The target was a TetR family transcriptional regulator C-terminal domain-containing protein from an unclassified Actinomadura.

Target sequence: MARGFARGLAGDADRALLTLELLTLAQRVPQIKVCFTEHHARFAEQLRVLLLEIAGDGADAERRAGSAAAGLAALVDGLVLHWTLSDTGFDLEARLLDAVSALVRGLR

Starting minibinder: GAKKKLKEEDEEAKKLFLEFLQALIDILEELLEDGEDDDDELYEIYEKLKKFLEEVVKAVDNGDFDDDFAGFFYFFNPPFPFELLKKIIN

In silico complex, binder last:
């Protein structure tokens, strides 16, 4: 499980590059941009639903879960970007785990 | 509760990922068919994306598609958060 995840991330450097090429294309092809935007929104909604389980039933739970989902998506994107630019290839899984754990702790 | 939701959301994430890849391919095919086709960058991106989708579909058909392989189309929407959330919640 953890071995497969780490090896998947190493192979995913090529896929991260492809994604950057597509994002560059999106700047001049509106249909591609809309496709990315809609996908990101659906992904963020999946995250919100899961994080709402952690936020509970209190007042503001929906808003807090939504904010946390947006933050998590941005956090993941930023760490992946830095990982693809890193000569050392820091332990992406470990950093993501630490950062997401802190986010989840704050949501509780 | 959250364990059941993680499993259901993981399956939905796989579906959304495949739909996303197919939507991108469909858009690129339309642009290439319309005779805007001599853009080498556009054609090269299309070929890479088609090859990637074929690999993902084959993995699903062979039963090799699991949590570790779950559609890692990285950058701005990795399926990674579900695996990480499983670790934190459990």
């Amino acid at each position: 499980m953890a071995r497969g995840f780490a090896r998947g991330l190493a192979g995913d450097a090529d896929r991260a590059l492809l994604t950057l090429e597509l994002l560059t294309l999106a700047q001049r092809v509106p249909q591609i941009k809309v496709c990315f935007t809609e996908h990101h929104a659906r992904f963020a909604e999946q995250l919100r639903v899961l994080l709402l389980e952690i936020a509970g039933d209190g007042a503001d739970a929906e808003r807090r879960a939504g904010s946390a989902a947006a933050g998590l998506a941005a956090l993941v994107d930023g760490l992946v970007l830095h990982w693809t630019l890193s000569d050392t290839g820091f332990d992406l899984e470990a950093r993501l785990l630490d950062a997401v754990s802190a986010l989840v702790r704050g949501l509780r | 509760g959250a364990k059941k939701k993680l499993k259901e959301e993981d399956e939905e994430a796989k579906k959304l990922f495949l739909e996303f890849l197919q939507a991108l391919i469909d858009i690129l095919e339309e642009l290439l068919e319309d005779g805007e086709d001599d853009d080498d960058e556009l054609y090269e991106i299309y070929e890479k994306l088609k090859k990637f989708l074929e690999e993902v579909v084959k993995a699903v058909d062979n039963g090799d598609f699991d949590d570790d392989f779950a559609g890692f189309f990285y950058f701005f929407n990795p399926p990674f958060p579900f695996e990480l959330l499983k670790k934190i919640i459990n």

All structures and outcomes here were computed rather than measured, and real binding may differ.

## Candidate 1: E12S + N77W

The E12S + N77W change was predicted to be neutral for binding. In the binder's first helix, S12 formed a hydrogen bond to target Q46, which E12 had only grazed, but binder E9 lost its backbone hydrogen bond there. Loop residue W77 reached target F36, H39 and H40, where N77 had merely brushed F43. The starting design was kept.

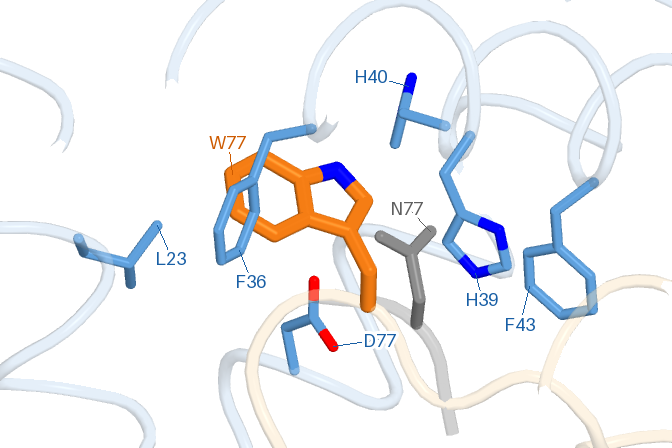
N77W near target F36, H39 and H40, with the old side chain gray, the new one orange and target residues blue. Dashes in these pictures mark polar contacts in a single prediction; only those that persist from model to model count as bonds in the text.

## Candidate 2: F20Y + D68E

F20Y + D68E was a large predicted regression from the starting design. In the first helix, Y20 lay against target C35, F36 and H39 as F20 had, while position 68 lost its faint contact with target G4. Binder D39 also lost its salt bridge to target R28. Burying a hydroxyl may have been costly, but neither replacement was tested alone.

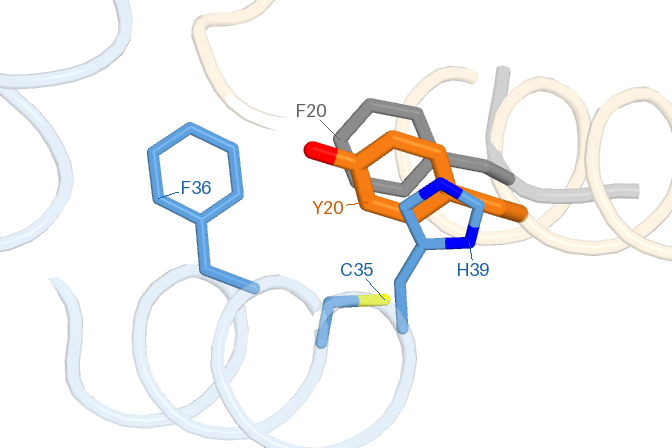
F20Y with target C35, F36 and H39.

## Candidate 3: L16F

In the L16F variant, the modelled interaction with the target was preserved. In the first helix, L16 had rested on target R42 and Q46, whereas the ring kept only R42. The extra bulk brought no evident advantage and was not adopted.

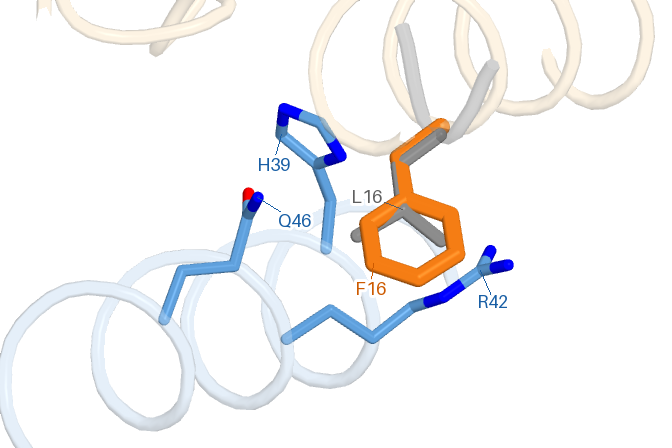
L16F with target H39, R42 and Q46.

## Candidate 4: L85V

L85V had essentially no effect on predicted binding. The shorter side chain in the fourth helix still reached target L50, which gained binder I89 as a partner and lost L6. This hydrophobic patch seemed to accept either size, and L85 stayed.

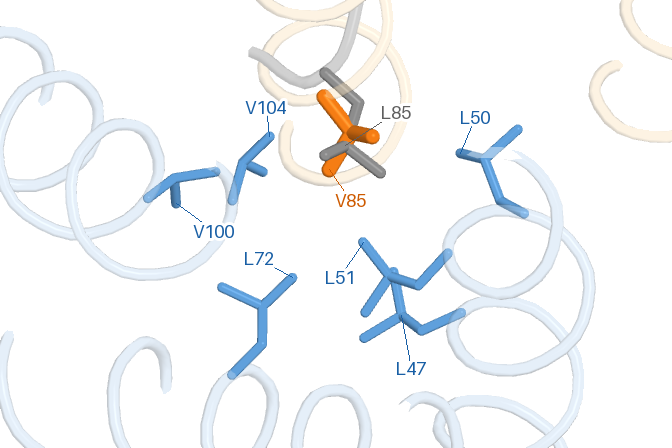
L85V among target L47, L50, L72 and V100.

## Candidate 5: F17D

The F17D change was predicted to hurt binding. Both side chains only skimmed target H39, yet the binder's salt bridges from E19 to target R42 and from D39 to target R28 disappeared. F17 may have supported the first helix from within the binder, a role poorly suited to a charged aspartate.

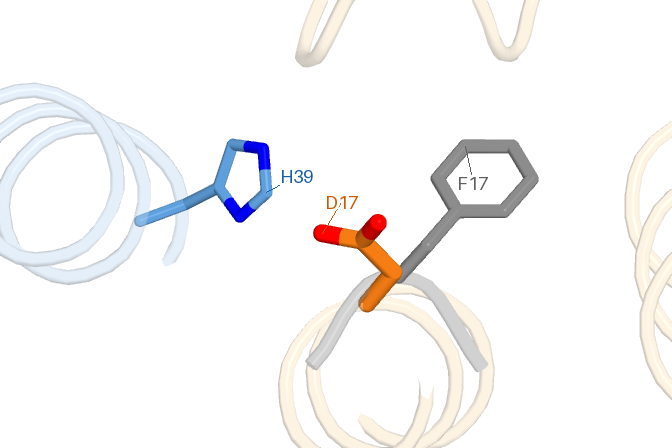
F17D beside target H39.

## Candidate 6: L24W

L24W was a large predicted regression from the starting design. In the first helix, L24 had nestled against target I32, C35 and F36, but tryptophan yielded no reliable model of the complex. The indole was probably too large for that space.

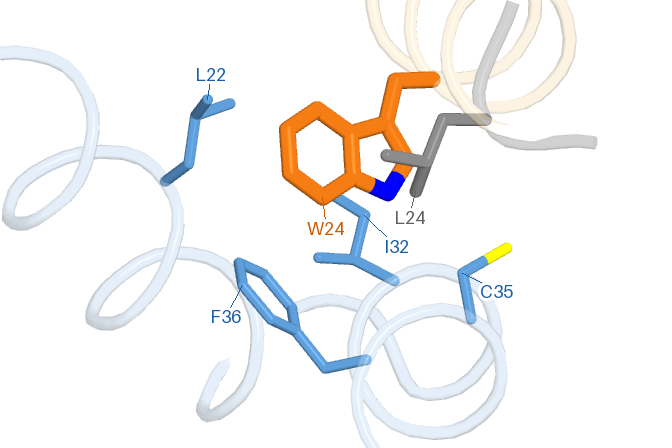
L24W with target L22, I32, C35 and F36.

## Candidate 7: L6A + F75P

In the L6A + F75P variant, the computed interaction held steady. Shortening L6 in the first helix removed its contact with target L50. In the loop, P75 gave up phenylalanine's contacts with target T19, L20 and L23, kept L81 and added A16 and V80. New contacts, including a backbone hydrogen bond from binder N77 to target H39, may have compensated. Neither replacement was kept.

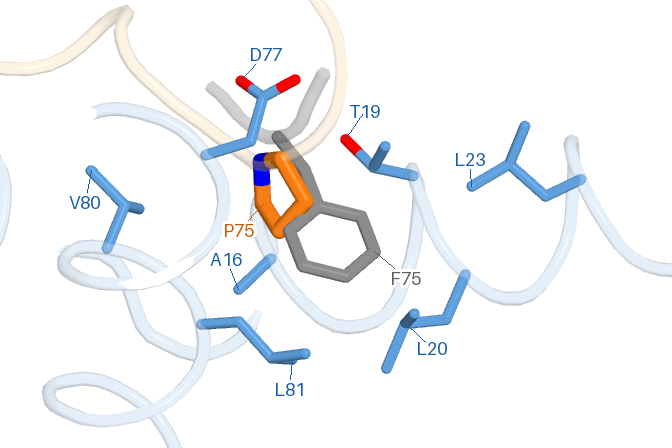
F75P among target A16, T19, L20, L23, V80 and L81.

## Candidate 8: F73Y + F75G

F73Y + F75G left predicted binding about the same. G75 retained only a light touch on target T19, while Y73 settled against target D12 and V80, where F73 had made no lasting contact. One loop ring may have made up for the loss of another. The starting design remained in place.

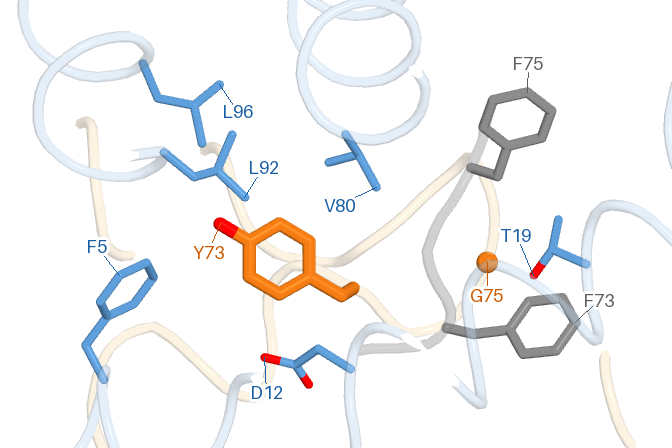
F73Y + F75G near target D12, T19 and V80, with the old binder superimposed on the new pose.

## Candidate 9: I27L

The I27L change was expected to hurt binding. In the first helix, leucine kept isoleucine's contacts with target Q31 and I32 but missed C35. The binder shifted, and its second helix lost contacts with target E21 while gaining others nearby. Since the two residues are similarly hydrophobic, branching probably mattered.

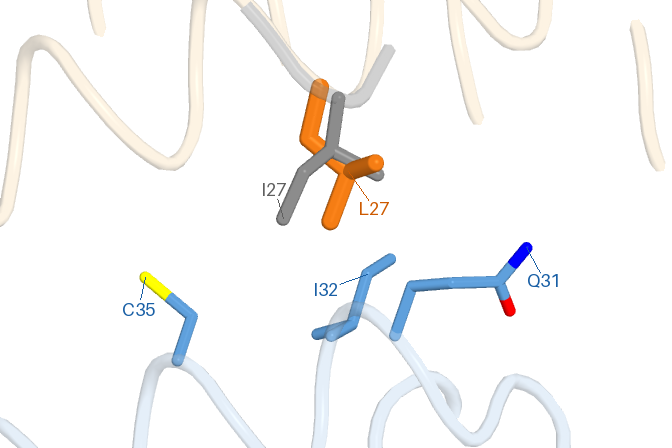
I27L with target Q31, I32 and C35.

## Candidate 10: P81V

P81V was a large predicted improvement on the starting design. Early in the fourth helix, valine kept proline's contacts with target F43 and V76 and also reached L72. Binder A2 additionally met target I54, and binder F76 met target H39. Valine probably filled the hydrophobic recess better, and restoring a backbone NH may have helped the helix. This became the best design so far.

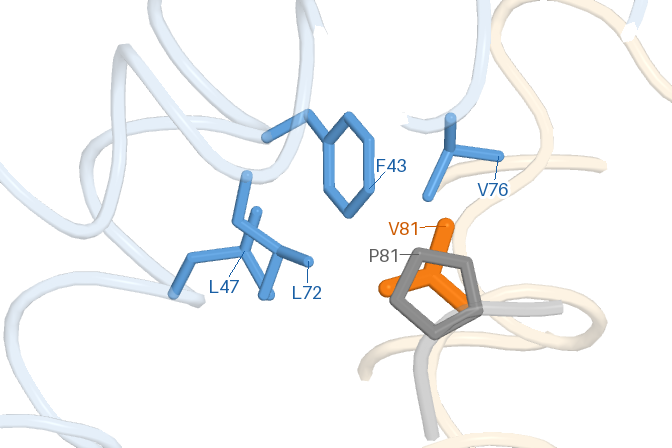
P81V among target F43, L47, L72 and V76.

## Candidate 11: E55Y + E83M

In the E55Y + E83M variant, the modelled interaction matched that of the best design so far. In the second helix, Y55 traded a salt bridge with target R15 for packing against it, while position 83 stayed clear of the target. The salt bridge from binder D39 to target R28 vanished too, so its loss alone was unlikely to explain the earlier setbacks. Neither replacement was retained.

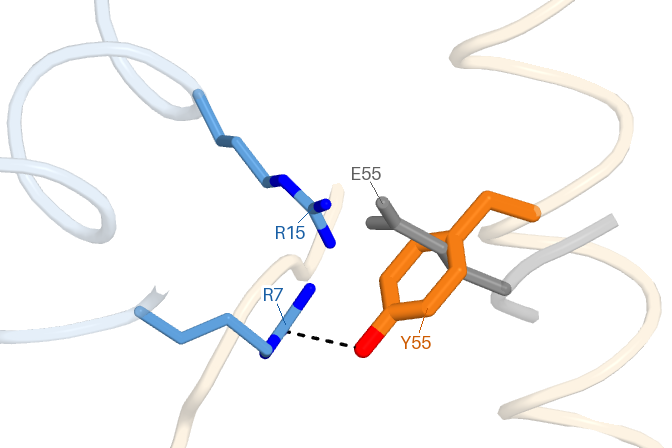
E55Y near target R7 and R15, with the old binder superimposed on the new pose.

## Candidate 12: F52L + D68Y

F52L + D68Y weakened predicted binding relative to the best design so far. In the second helix, L52 scarcely reached target R15, on which F52 had rested. In the third, Y68 packed against and hydrogen bonded to R15, giving up the salt bridge that D68 had by then formed with target R7. Either loss could have been responsible.

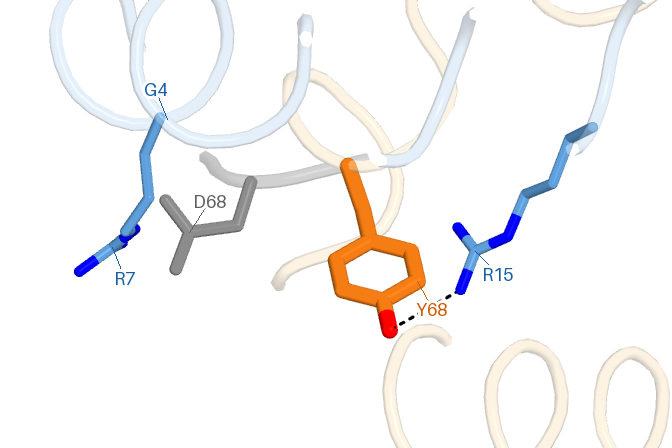
D68Y with target G4, R7 and R15.

## Candidate 13: F72V + Y74S

The F72V + Y74S change was predicted to help binding. Both loop rings had been making only glancing contacts. V72 now packed against target R15, while S74 tucked against target F43 and V76, hydrogen bonded to the backbone of A73, and bonded to D77 through both its backbone and side chain. Smaller residues apparently let the loop sit closer, though their contributions were not separated. Both joined P81V in the best design so far.

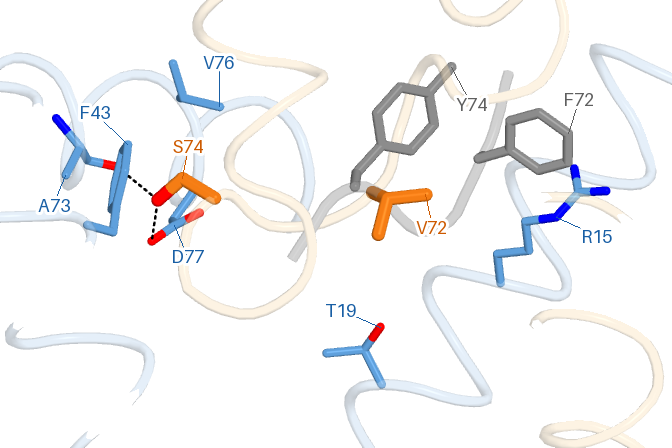
F72V + Y74S near target R15, F43, A73, V76 and D77, with the old binder superimposed on the new pose.

## Candidate 14: F75K

F75K was a predicted regression from the best design so far. Lysine gained a salt bridge and a backbone hydrogen bond to target D77 and touched H40, but abandoned phenylalanine's contacts with T19, L23 and F36. Proline and glycine had been tolerated here alongside other replacements, so the cost may have come from burying a charge, or from the remodelled loop relying more on this ring.

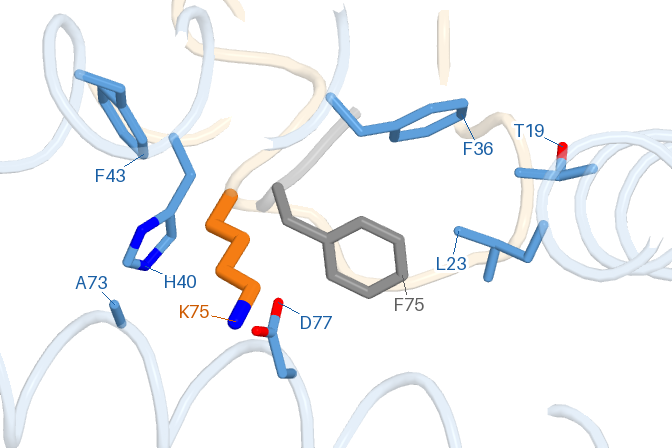
F75K among target T19, L23, F36, H40 and D77.

## Candidate 15: F73H

In the F73H variant, the computed interaction was weaker than in the best design so far. Loop residue F73 by now lay among target A16, T19, L20, D77, V80 and L81. Histidine added hydrogen bonds to D77 but lost L20. Tyrosine had been tolerated with F75G in the earlier loop, but this mostly hydrophobic pocket seemed less suited to a smaller, polar ring.

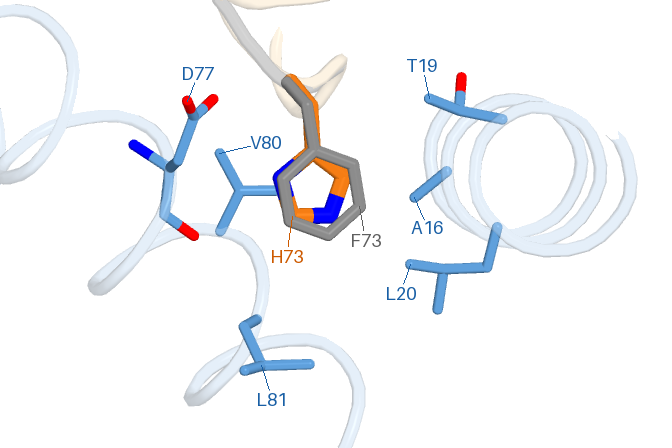
F73H among target A16, T19, L20, D77, V80 and L81.

## Candidate 16: A2L

A2L made no appreciable difference to predicted binding compared with the best design so far. At the start of the first helix, leucine packed against target L50, E53 and I54, which alanine had only brushed. Binder K5 lost target V49 and E53, and binder I89 lost target I54, suggesting that contacts were simply redistributed. A2 stayed.

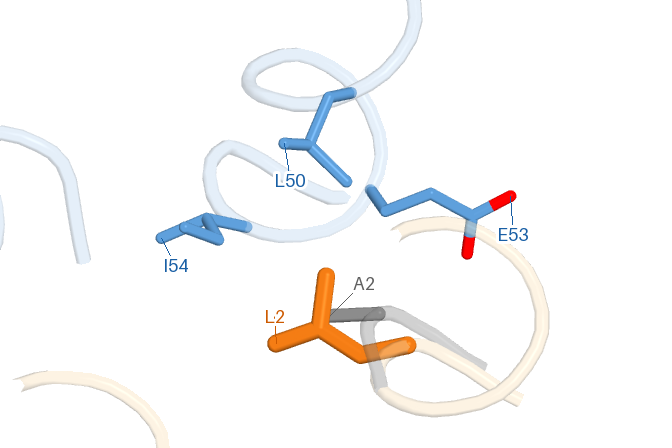
A2L with target L50, E53 and I54.

## What the predictions favored

The best design overall was candidate 13, carrying F72V + Y74S + P81V, with far better predicted binding than the start.

Final sequence: GAKKKLKEEDEEAKKLFLEFLQALIDILEELLEDGEDDDDELYEIYEKLKKFLEEVVKAVDNGDFDDDFAGVFSFFNPPFVFELLKKIIN

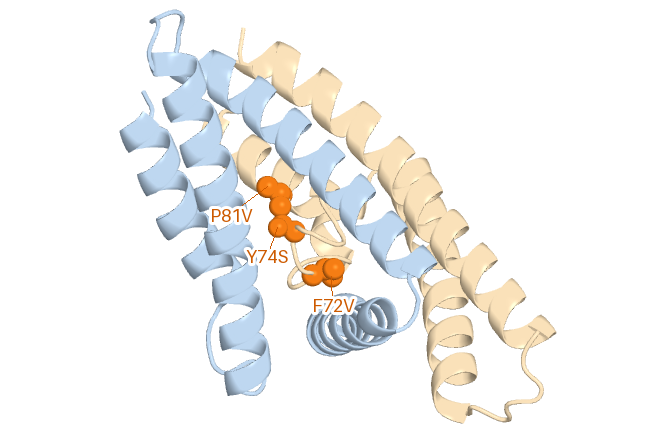
The final complex, with the target pale blue, the binder pale orange and side chains that differ from the start as orange spheres.

The predictions favored closely fitted hydrophobic side chains: binder F20, L24 and I27 along target Q31 to H39, and V81 against target F43 and V76. Binder F82, L84 and I88 extended that surface to target L50, L96, L97 and V100, though they were never varied. In the loop, the preferred arrangement was a small V72 and a hydrogen-bonding S74 at target D77, with phenylalanines at 73 and 75 covering target T19, L20, L23 and L81. Salt bridges from binder D39, K48, E55 and K87 to target R28, E21, R15 and E93 bordered the interface, although those from D39 and E55 appeared dispensable.

The predictions argued against tryptophan at binder position 24, leucine at 27, aspartate at 17, and the pairs F20Y + D68E and F52L + D68Y. Extra bulk at 2 or 16 brought no computed gain. Polar replacements at 73 and 75 in the final loop also fared worse, even when they made new bonds to target D77.